User: My target is an IS110 family transposase from Hyphomicrobiales, and my binder is an antibody Fv. What site does it cover?

Target: MTTGDRPELKPVNVGAAAIDIGSKMHMAAVNPACTDIPVRTFGTFTEDLHHLTDWFKACGVTSVAMESTGVYWIPVYEILEQRGFEVILVNARYAKNVPGRKSDVSDAAWLRQLHSYGLLRGSF

Starting design: VH: QVQLQQSGPELVRPGVSVKISCKGSGYTYSRSIIHWVKQSHAKSLEWIGVFITLIDKINYNQKFKGRATMTVDKSSSTAYMELARLTSEDSAIYYCARVVLDIGSSKISEYWGQGTSVTVSS VL: DIVLTQSPASLAVSLGQRATISCRASESLERSDIEYLNWFQQKPGQPPKLLISAGDDRQSGVPARFIGSGSGTDFSLNIHPVEEDDTAMYFCQQEYSDPFTFGGGTKLEIK

The two are predicted to dock like this:
Amino acid sequence: MTTGDRPELKPVNVGAAAIDIGSKMHMAAVNPACTDIPVRTFGTFTEDLHHLTDWFKACGVTSVAMESTGVYWIPVYEILEQRGFEVILVNARYAKNVPGRKSDVSDAAWLRQLHSYGLLRGSF
Amino acid sequence: QVQLQQSGPELVRPGVSVKISCKGSGYTYSRSIIHWVKQSHAKSLEWIGVFITLIDKINYNQKFKGRATMTVDKSSSTAYMELARLTSEDSAIYYCARVVLDIGSSKISEYWGQGTSVTVSS
Amino acid sequence: DIVLTQSPASLAVSLGQRATISCRASESLERSDIEYLNWFQQKPGQPPKLLISAGDDRQSGVPARFIGSGSGTDFSLNIHPVEEDDTAMYFCQQEYSDPFTFGGGTKLEIK
């Protein structure tokens, strides 16, 4: 065992997920320990959002971070809230400027990682 | 066809406040985003702020923070914007704009009021 | 604040020809493949009307001859063919970050 004493591996929110909001599709990320495909895309229509939330339930998600730019996040927020998830709305500019991001990590996976370590504050 | 009805023109003295109303139609007003925009006679447009009715959250343009107060009466589908301590620089047309998102189609509709002229005389 | 620079300030175009209006942002308006740039039309005595959202997404009821394009910091609105009814002011607007800001406007006239 070579990793038992790593302080950087102490997430406070193992049920953290994130959504990178798009106009035609959304990219969602869950804890990589839950699945071998931890980043997926979903459509923007109501049935697609139900598929997204079903996947979150299957992966043990409890709290979702997402960006609140424009209006495209609103239908996602409503469905997540109706399905019982905690939603943390963040400003995309703040999340992008947090140091330590690896260059090959998607925006959704990065936002989820920040959320899993408790490094986000709601921007609203 | 206008779907938002704003209150009528105002002629006021410097130093007073004006409160503009913006009455919308429909019972989905609680899902709306309400913007307020200033247009001076030089055609420039300035964003004053937004009221996000779903979560009762307001973001003001810092330029207007402390002078502008935005509220919504959901029962009457009416938004209000009050601007305090008026000067001649505040003479402008003020618009409300309502953004409505149809979850079923993922379509965004944006509606603007007819505008409220505010004139601050010296 | 994000500054939007429109050009030209005024444009006269013959009926049936192409009008091109450009909007340059002081920083990129792209996030997650969304371009947070809108185009508005404003006719005399009327409020602004949203024509195009997200850089290229034409609103319902807007004729296909209105085409938005561009990405990052450089955007354009093309109107082809230009019709008499197109005489108006045109504004770009960003909703990438607070405060939301508008371009200075472009007056389009039919000559």

Reply: The site centers on a hydrophobic stretch, Val71 to Pro75, along with Tyr77 and Phe124. Charged residues, including Asp20, Glu67, Glu78 and Arg93, also take part. Binder residues carry VH or VL, the others belong to the target, and numbering is sequential along each chain. All complexes here are modeled, and every outcome is predicted from them rather than measured.

User: What happens with VH Leu101→Arg, VH Ile108→Asp and VL Ala54→Ile? The leucine rests on Ile74 and Pro75, the original isoleucine on Val71 and Tyr72, and the alanine grazes Tyr72.

Reply: Predicted affinity decreases, so the start remains the working design. No reliable pose emerges. Two charges probably suit this hydrophobic patch poorly, though the mutations' effects cannot be separated.

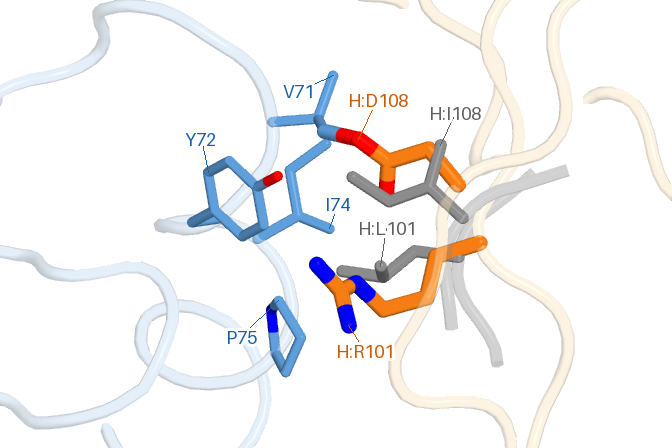
VH Leu101→Arg and VH Ile108→Asp near Val71, Tyr72, Ile74 and Pro75, with old side chains gray, new ones orange and target residues blue. In every panel, a dashed line is a polar contact in that particular model; a bond that most other predictions lack is treated as absent in the text.

User: And VH Ile108→Ala alone, at that CDR-H3 contact with Val71 and Tyr72?

Reply: Predicted affinity decreases again, and the isoleucine stays. The binder cannot be placed with confidence. Alanine adds no charge, which suggests that nonpolar bulk itself matters here.

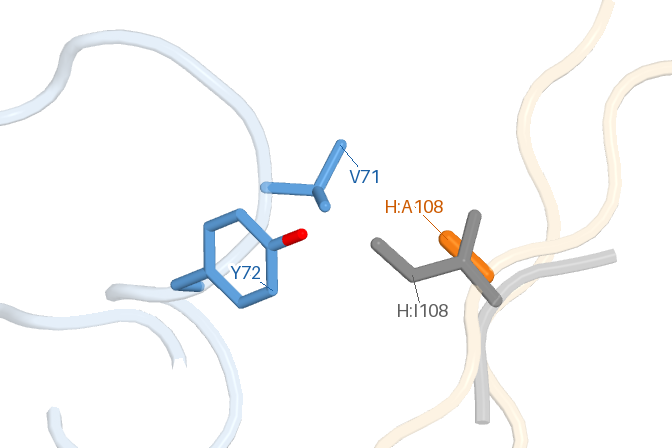
VH Ile108→Ala beside Val71 and Tyr72.

User: VH Ser30, in CDR-H1, has no consistent target contact. What does VH Ser30→Arg do?

Reply: It increases predicted affinity, and this mutant becomes the working design. The arginine forms salt bridges with Glu78 and Glu81, while VH Leu54 gains contact with Ile74. The long, positive side chain likely reaches acidic helix residues that serine cannot.

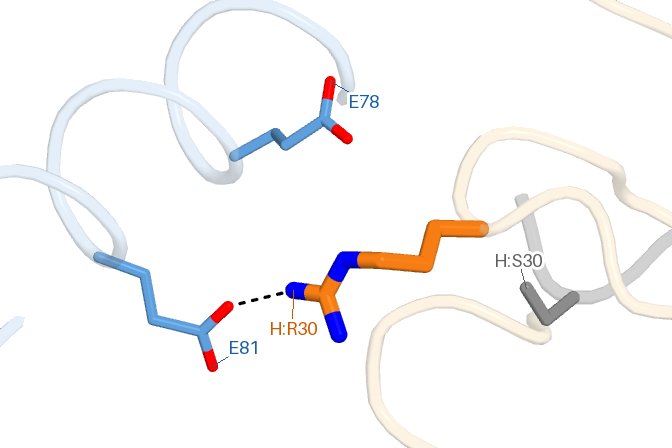
VH Ser30→Arg with Glu78 and Glu81, the old binder overlaid on the new pose.

User: What about VL Glu95→Asp with VL Tyr96→Phe in CDR-L3? The glutamate lies against Gly70, and the tyrosine brushes Thr69.

Reply: Predicted affinity is about unchanged, and neither is kept. Both new residues skim Thr69, with the aspartate also near Gly70 and the phenylalanine near Arg93. These conservative changes seem tolerated without adding anything.

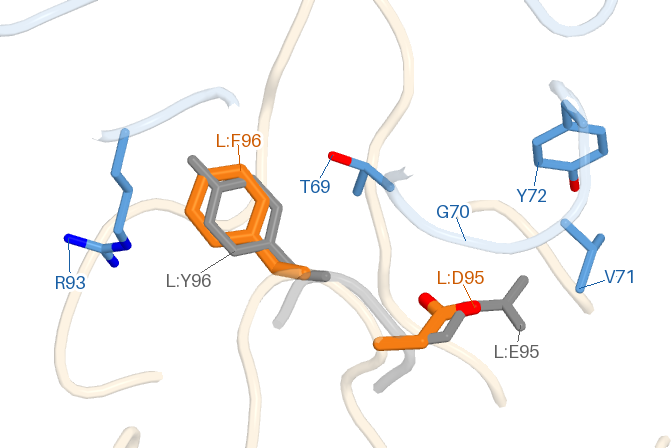
VL Glu95→Asp and VL Tyr96→Phe near Thr69, Gly70 and Arg93.

User: Take VH Leu54→Lys, VH Leu101→Met and VL Arg31→Asn. VH Leu54 touches Ile74, Tyr77 and Glu78, and VH Leu101 touches Val71, Tyr72 and Pro75. The arginine pairs with Glu67, hydrogen-bonds to Thr69 and meets Ala92.

Reply: Together they decrease predicted affinity and are dropped. The lysine keeps Tyr77 and pairs with Glu81, the methionine preserves its predecessor's contacts, and the asparagine hydrogen-bonds to Glu67 and touches Lys96. Losing the Glu67 salt bridge and the Ile74 packing may outweigh the gains.

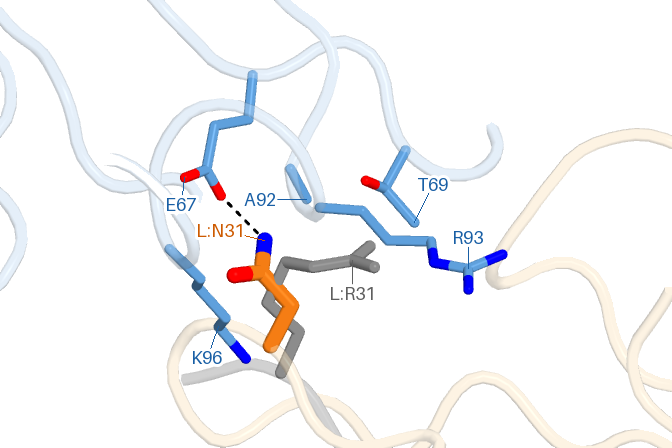
VL Arg31→Asn among Glu67, Thr69, Ala92 and Lys96.

User: How does VH Ser105→Asn fare? This CDR-H3 serine only just reaches Thr44.

Reply: Predicted affinity holds roughly steady, and the serine stays. The asparagine finds no lasting partner, so this side chain probably contributes little.

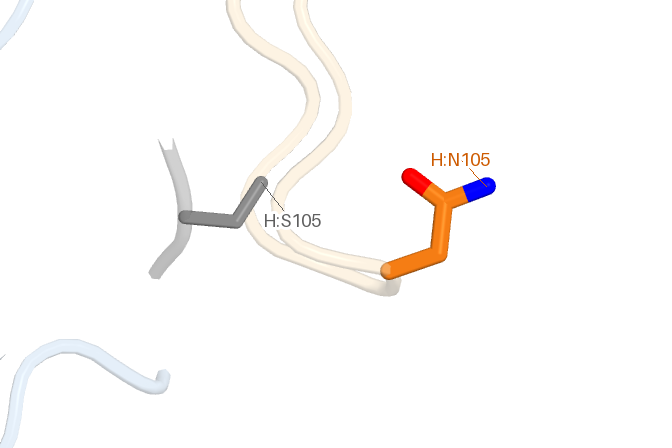
VH Ser105→Asn, the old binder overlaid on the new pose, with no target residue close enough to draw.

User: What of VH Gly104→Tyr with VL Asp33→Gln? The glycine shares a backbone hydrogen bond with Thr44, and the aspartate hydrogen-bonds to the backbone of Ser23.

Reply: The pair decreases predicted affinity, so the working design stands. The tyrosine merely grazes Phe45, and the glutamine Met25. Contacts shift elsewhere too, with VH Ser106 picking up Thr44 and VL Tyr36 losing Tyr72. Trading two hydrogen bonds for glancing contacts plausibly contributes to the loss.

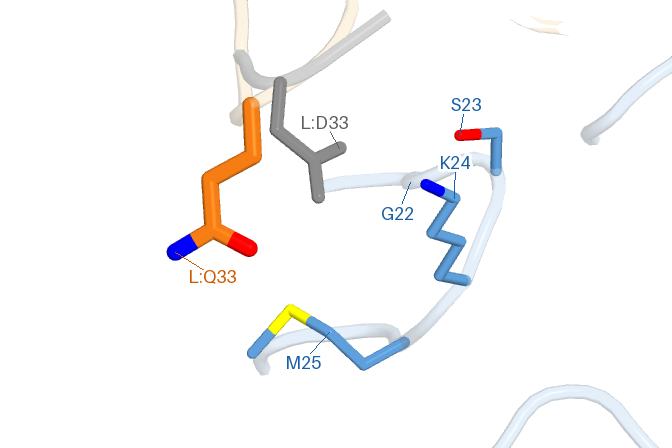
VL Asp33→Gln beside the loop from Gly22 to Met25.

User: Consider VH Ile55→Tyr, VL Ser32→Tyr and VL Ser53→Val. The isoleucine sits on Tyr77 and Phe124, VL Ser32 hydrogen-bonds to Asp20, and the framework residue VL Ser53 brushes Tyr72.

Reply: Predicted affinity decreases sharply, and the mutant is discarded. All three side chains grow, so crowding is possible, but without a dependable pose none can be singled out.

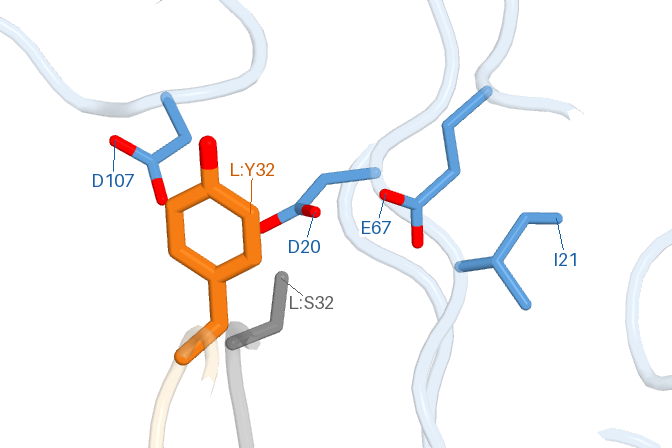
VL Ser32→Tyr near Asp20, Ile21, Glu67 and Asp107, the mutant overlaid on the earlier design's pose.

User: And VH Arg31→Phe, VL Ser32→Leu and VL Ser53→Gly? The arginine forms a salt bridge with Glu78, and the serines contact Asp20 and Tyr72 as before.

Reply: There is another large decrease in predicted affinity, and nothing carries forward. The pose is uncertain. Removing the charge that faces Glu78 may hurt, but either VL mutation could matter too.

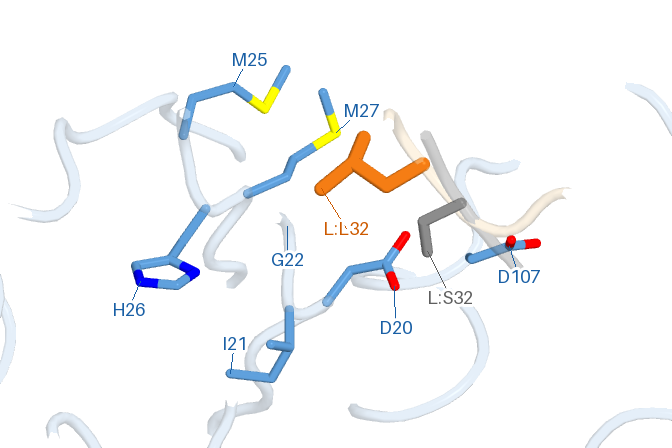
VL Ser32→Leu near Asp20, Ile21, Gly22 and Met27.

User: What does VL Glu95→Lys do alone, where the glutamate lies against Gly70?

Reply: It greatly decreases predicted affinity, so the glutamate remains. No trustworthy pose shows why. Since aspartate is tolerated here, the reversed charge or the greater length of lysine is the likely problem.

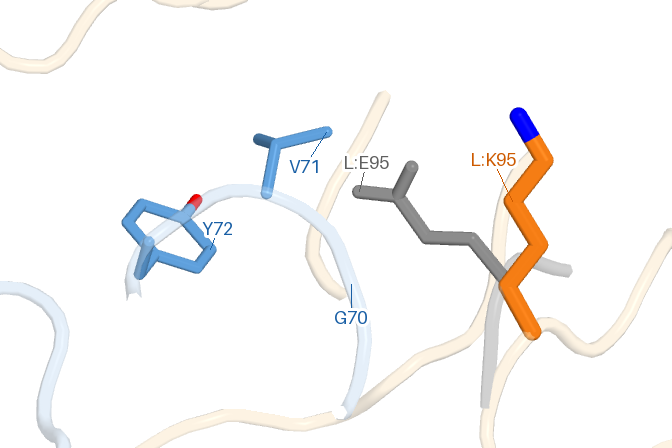
VL Glu95→Lys beside Gly70, Val71 and Tyr72.

User: How about VH Leu101→Ile with VL Ser32→Tyr? The leucine covers Val71, Tyr72 and Pro75, and the serine hydrogen-bonds to Asp20.

Reply: Predicted affinity increases, and both join the working design. The isoleucine retains Val71 and Pro75, while the tyrosine spreads over Asp20, Ile21, Gly22 and Met27. The ring's broad packing may more than repay the lost hydrogen bond, although neither mutation is tested alone. The earlier loss with this tyrosine therefore probably depends on the mutations accompanying it there.

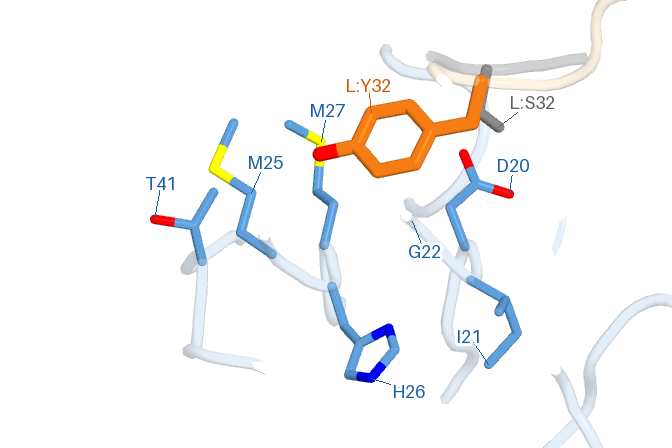
VL Ser32→Tyr with Asp20, Ile21, Gly22 and Met27.

User: What follows from VH Asp102→Asn, VH Gly104→Asp and VL Arg31→Lys? VH Asp102 skims Pro75, the glycine has its backbone bond to Thr44, and the arginine now pairs with Glu67 and Asp107.

Reply: This mutant increases predicted affinity and becomes the working design. VH Asp104 hydrogen-bonds to the backbone and side chain of Thr46, the lysine keeps both salt bridges, and the asparagine has no stable contact. VL Asp33 also gains a bond to the Lys24 backbone. A small carboxylate is a good acceptor for Thr46, which may explain the gain, but the credit belongs to the set.

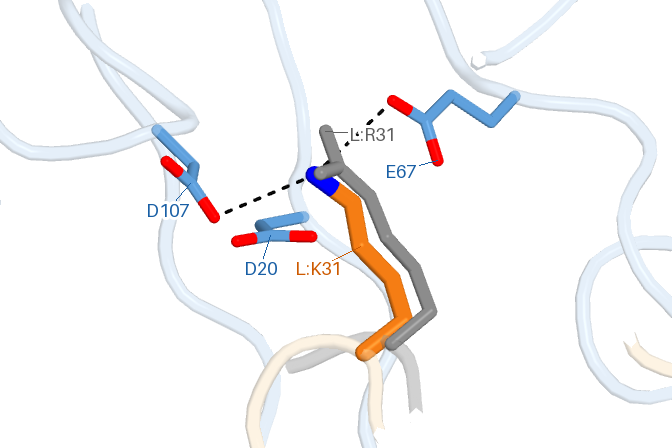
VL Arg31→Lys with Asp20, Glu67 and Asp107.

User: VL Tyr36, in CDR-L1, lies across Thr69, Gly70 and Tyr72. What about VL Tyr36→His?

Reply: Predicted affinity decreases steeply, and the tyrosine is retained. Histidine reaches only Thr69, so its smaller, more polar ring apparently cannot cover this loop.

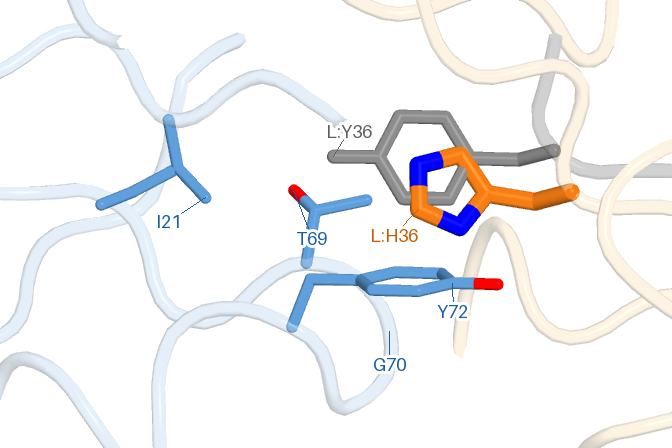
VL Tyr36→His near Thr69, Gly70 and Tyr72.

User: And VH Ile52→Thr with VL Ile34→Leu? The VH isoleucine touches Trp73 and Phe124, and the VL one touches Ile21, Gly22, Ser23 and Tyr72.

Reply: The decrease in predicted affinity is large, and neither is adopted. The threonine loses Phe124, the leucine loses Ile21 and Tyr72, and among other shifts VH Asp104 loses its bond to the Thr46 backbone. Isoleucine's shape and hydrophobicity may matter at either position or both.

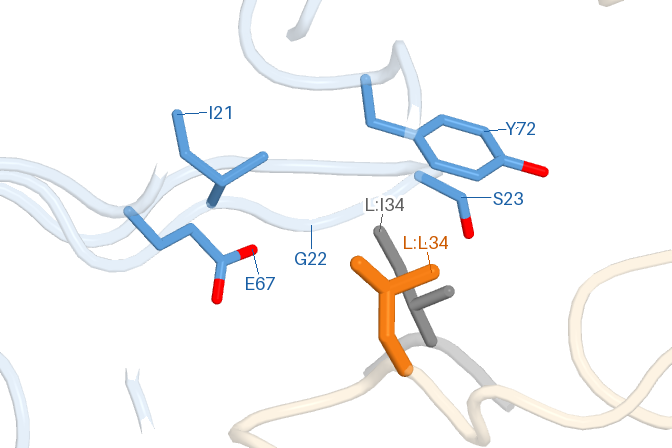
VL Ile34→Leu near Ile21, Gly22, Ser23 and Tyr72.

User: Which design comes out best, and what does this target want?

Reply: The best carries VH Ser30→Arg, VH Leu101→Ile, VH Asp102→Asn, VH Gly104→Asp, VL Arg31→Lys and VL Ser32→Tyr. Its predicted affinity is far above that of the start, and its interface is modeled with confidence.

Final design: VH: QVQLQQSGPELVRPGVSVKISCKGSGYTYRRSIIHWVKQSHAKSLEWIGVFITLIDKINYNQKFKGRATMTVDKSSSTAYMELARLTSEDSAIYYCARVVINIDSSKISEYWGQGTSVTVSS VL: DIVLTQSPASLAVSLGQRATISCRASESLEKYDIEYLNWFQQKPGQPPKLLISAGDDRQSGVPARFIGSGSGTDFSLNIHPVEEDDTAMYFCQQEYSDPFTFGGGTKLEIK

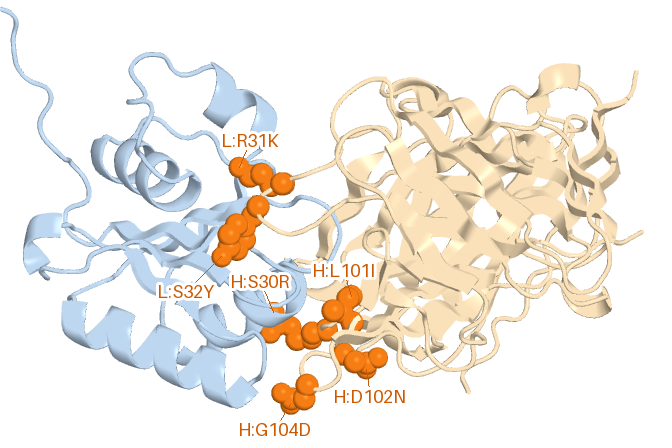
The final complex, with the target pale blue, the binder pale orange and side chains that differ from the start as orange spheres.

The predictions favor a hydrophobic center, with VH Ile33, Ile52, Leu54, Ile55, Ile101, Ile103 and Ile108 covering the target's Val71 to Pro75, Tyr77 and Phe124. Alongside, they favor the rings of VL Tyr32 and VL Tyr36 and the branched VL Ile34 against the loops around Gly22 and Gly70.

At the rim they favor complementary charge: VH Arg30 and VH Arg31 facing Glu81 and Glu78, VL Lys31 facing Glu67 and Asp107, and VL Glu27 facing Arg93. Short hydrogen-bond acceptors, VH Asp104 and VL Asp33, suit Thr46 and the Ser23 loop.

The clearest things to avoid are shrinking VH Ile108 or VL Tyr36 and replacing VL Glu95 with lysine. Putting charges into the hydrophobic center or removing salt bridges also looks unfavorable, though that evidence comes only from combined mutations.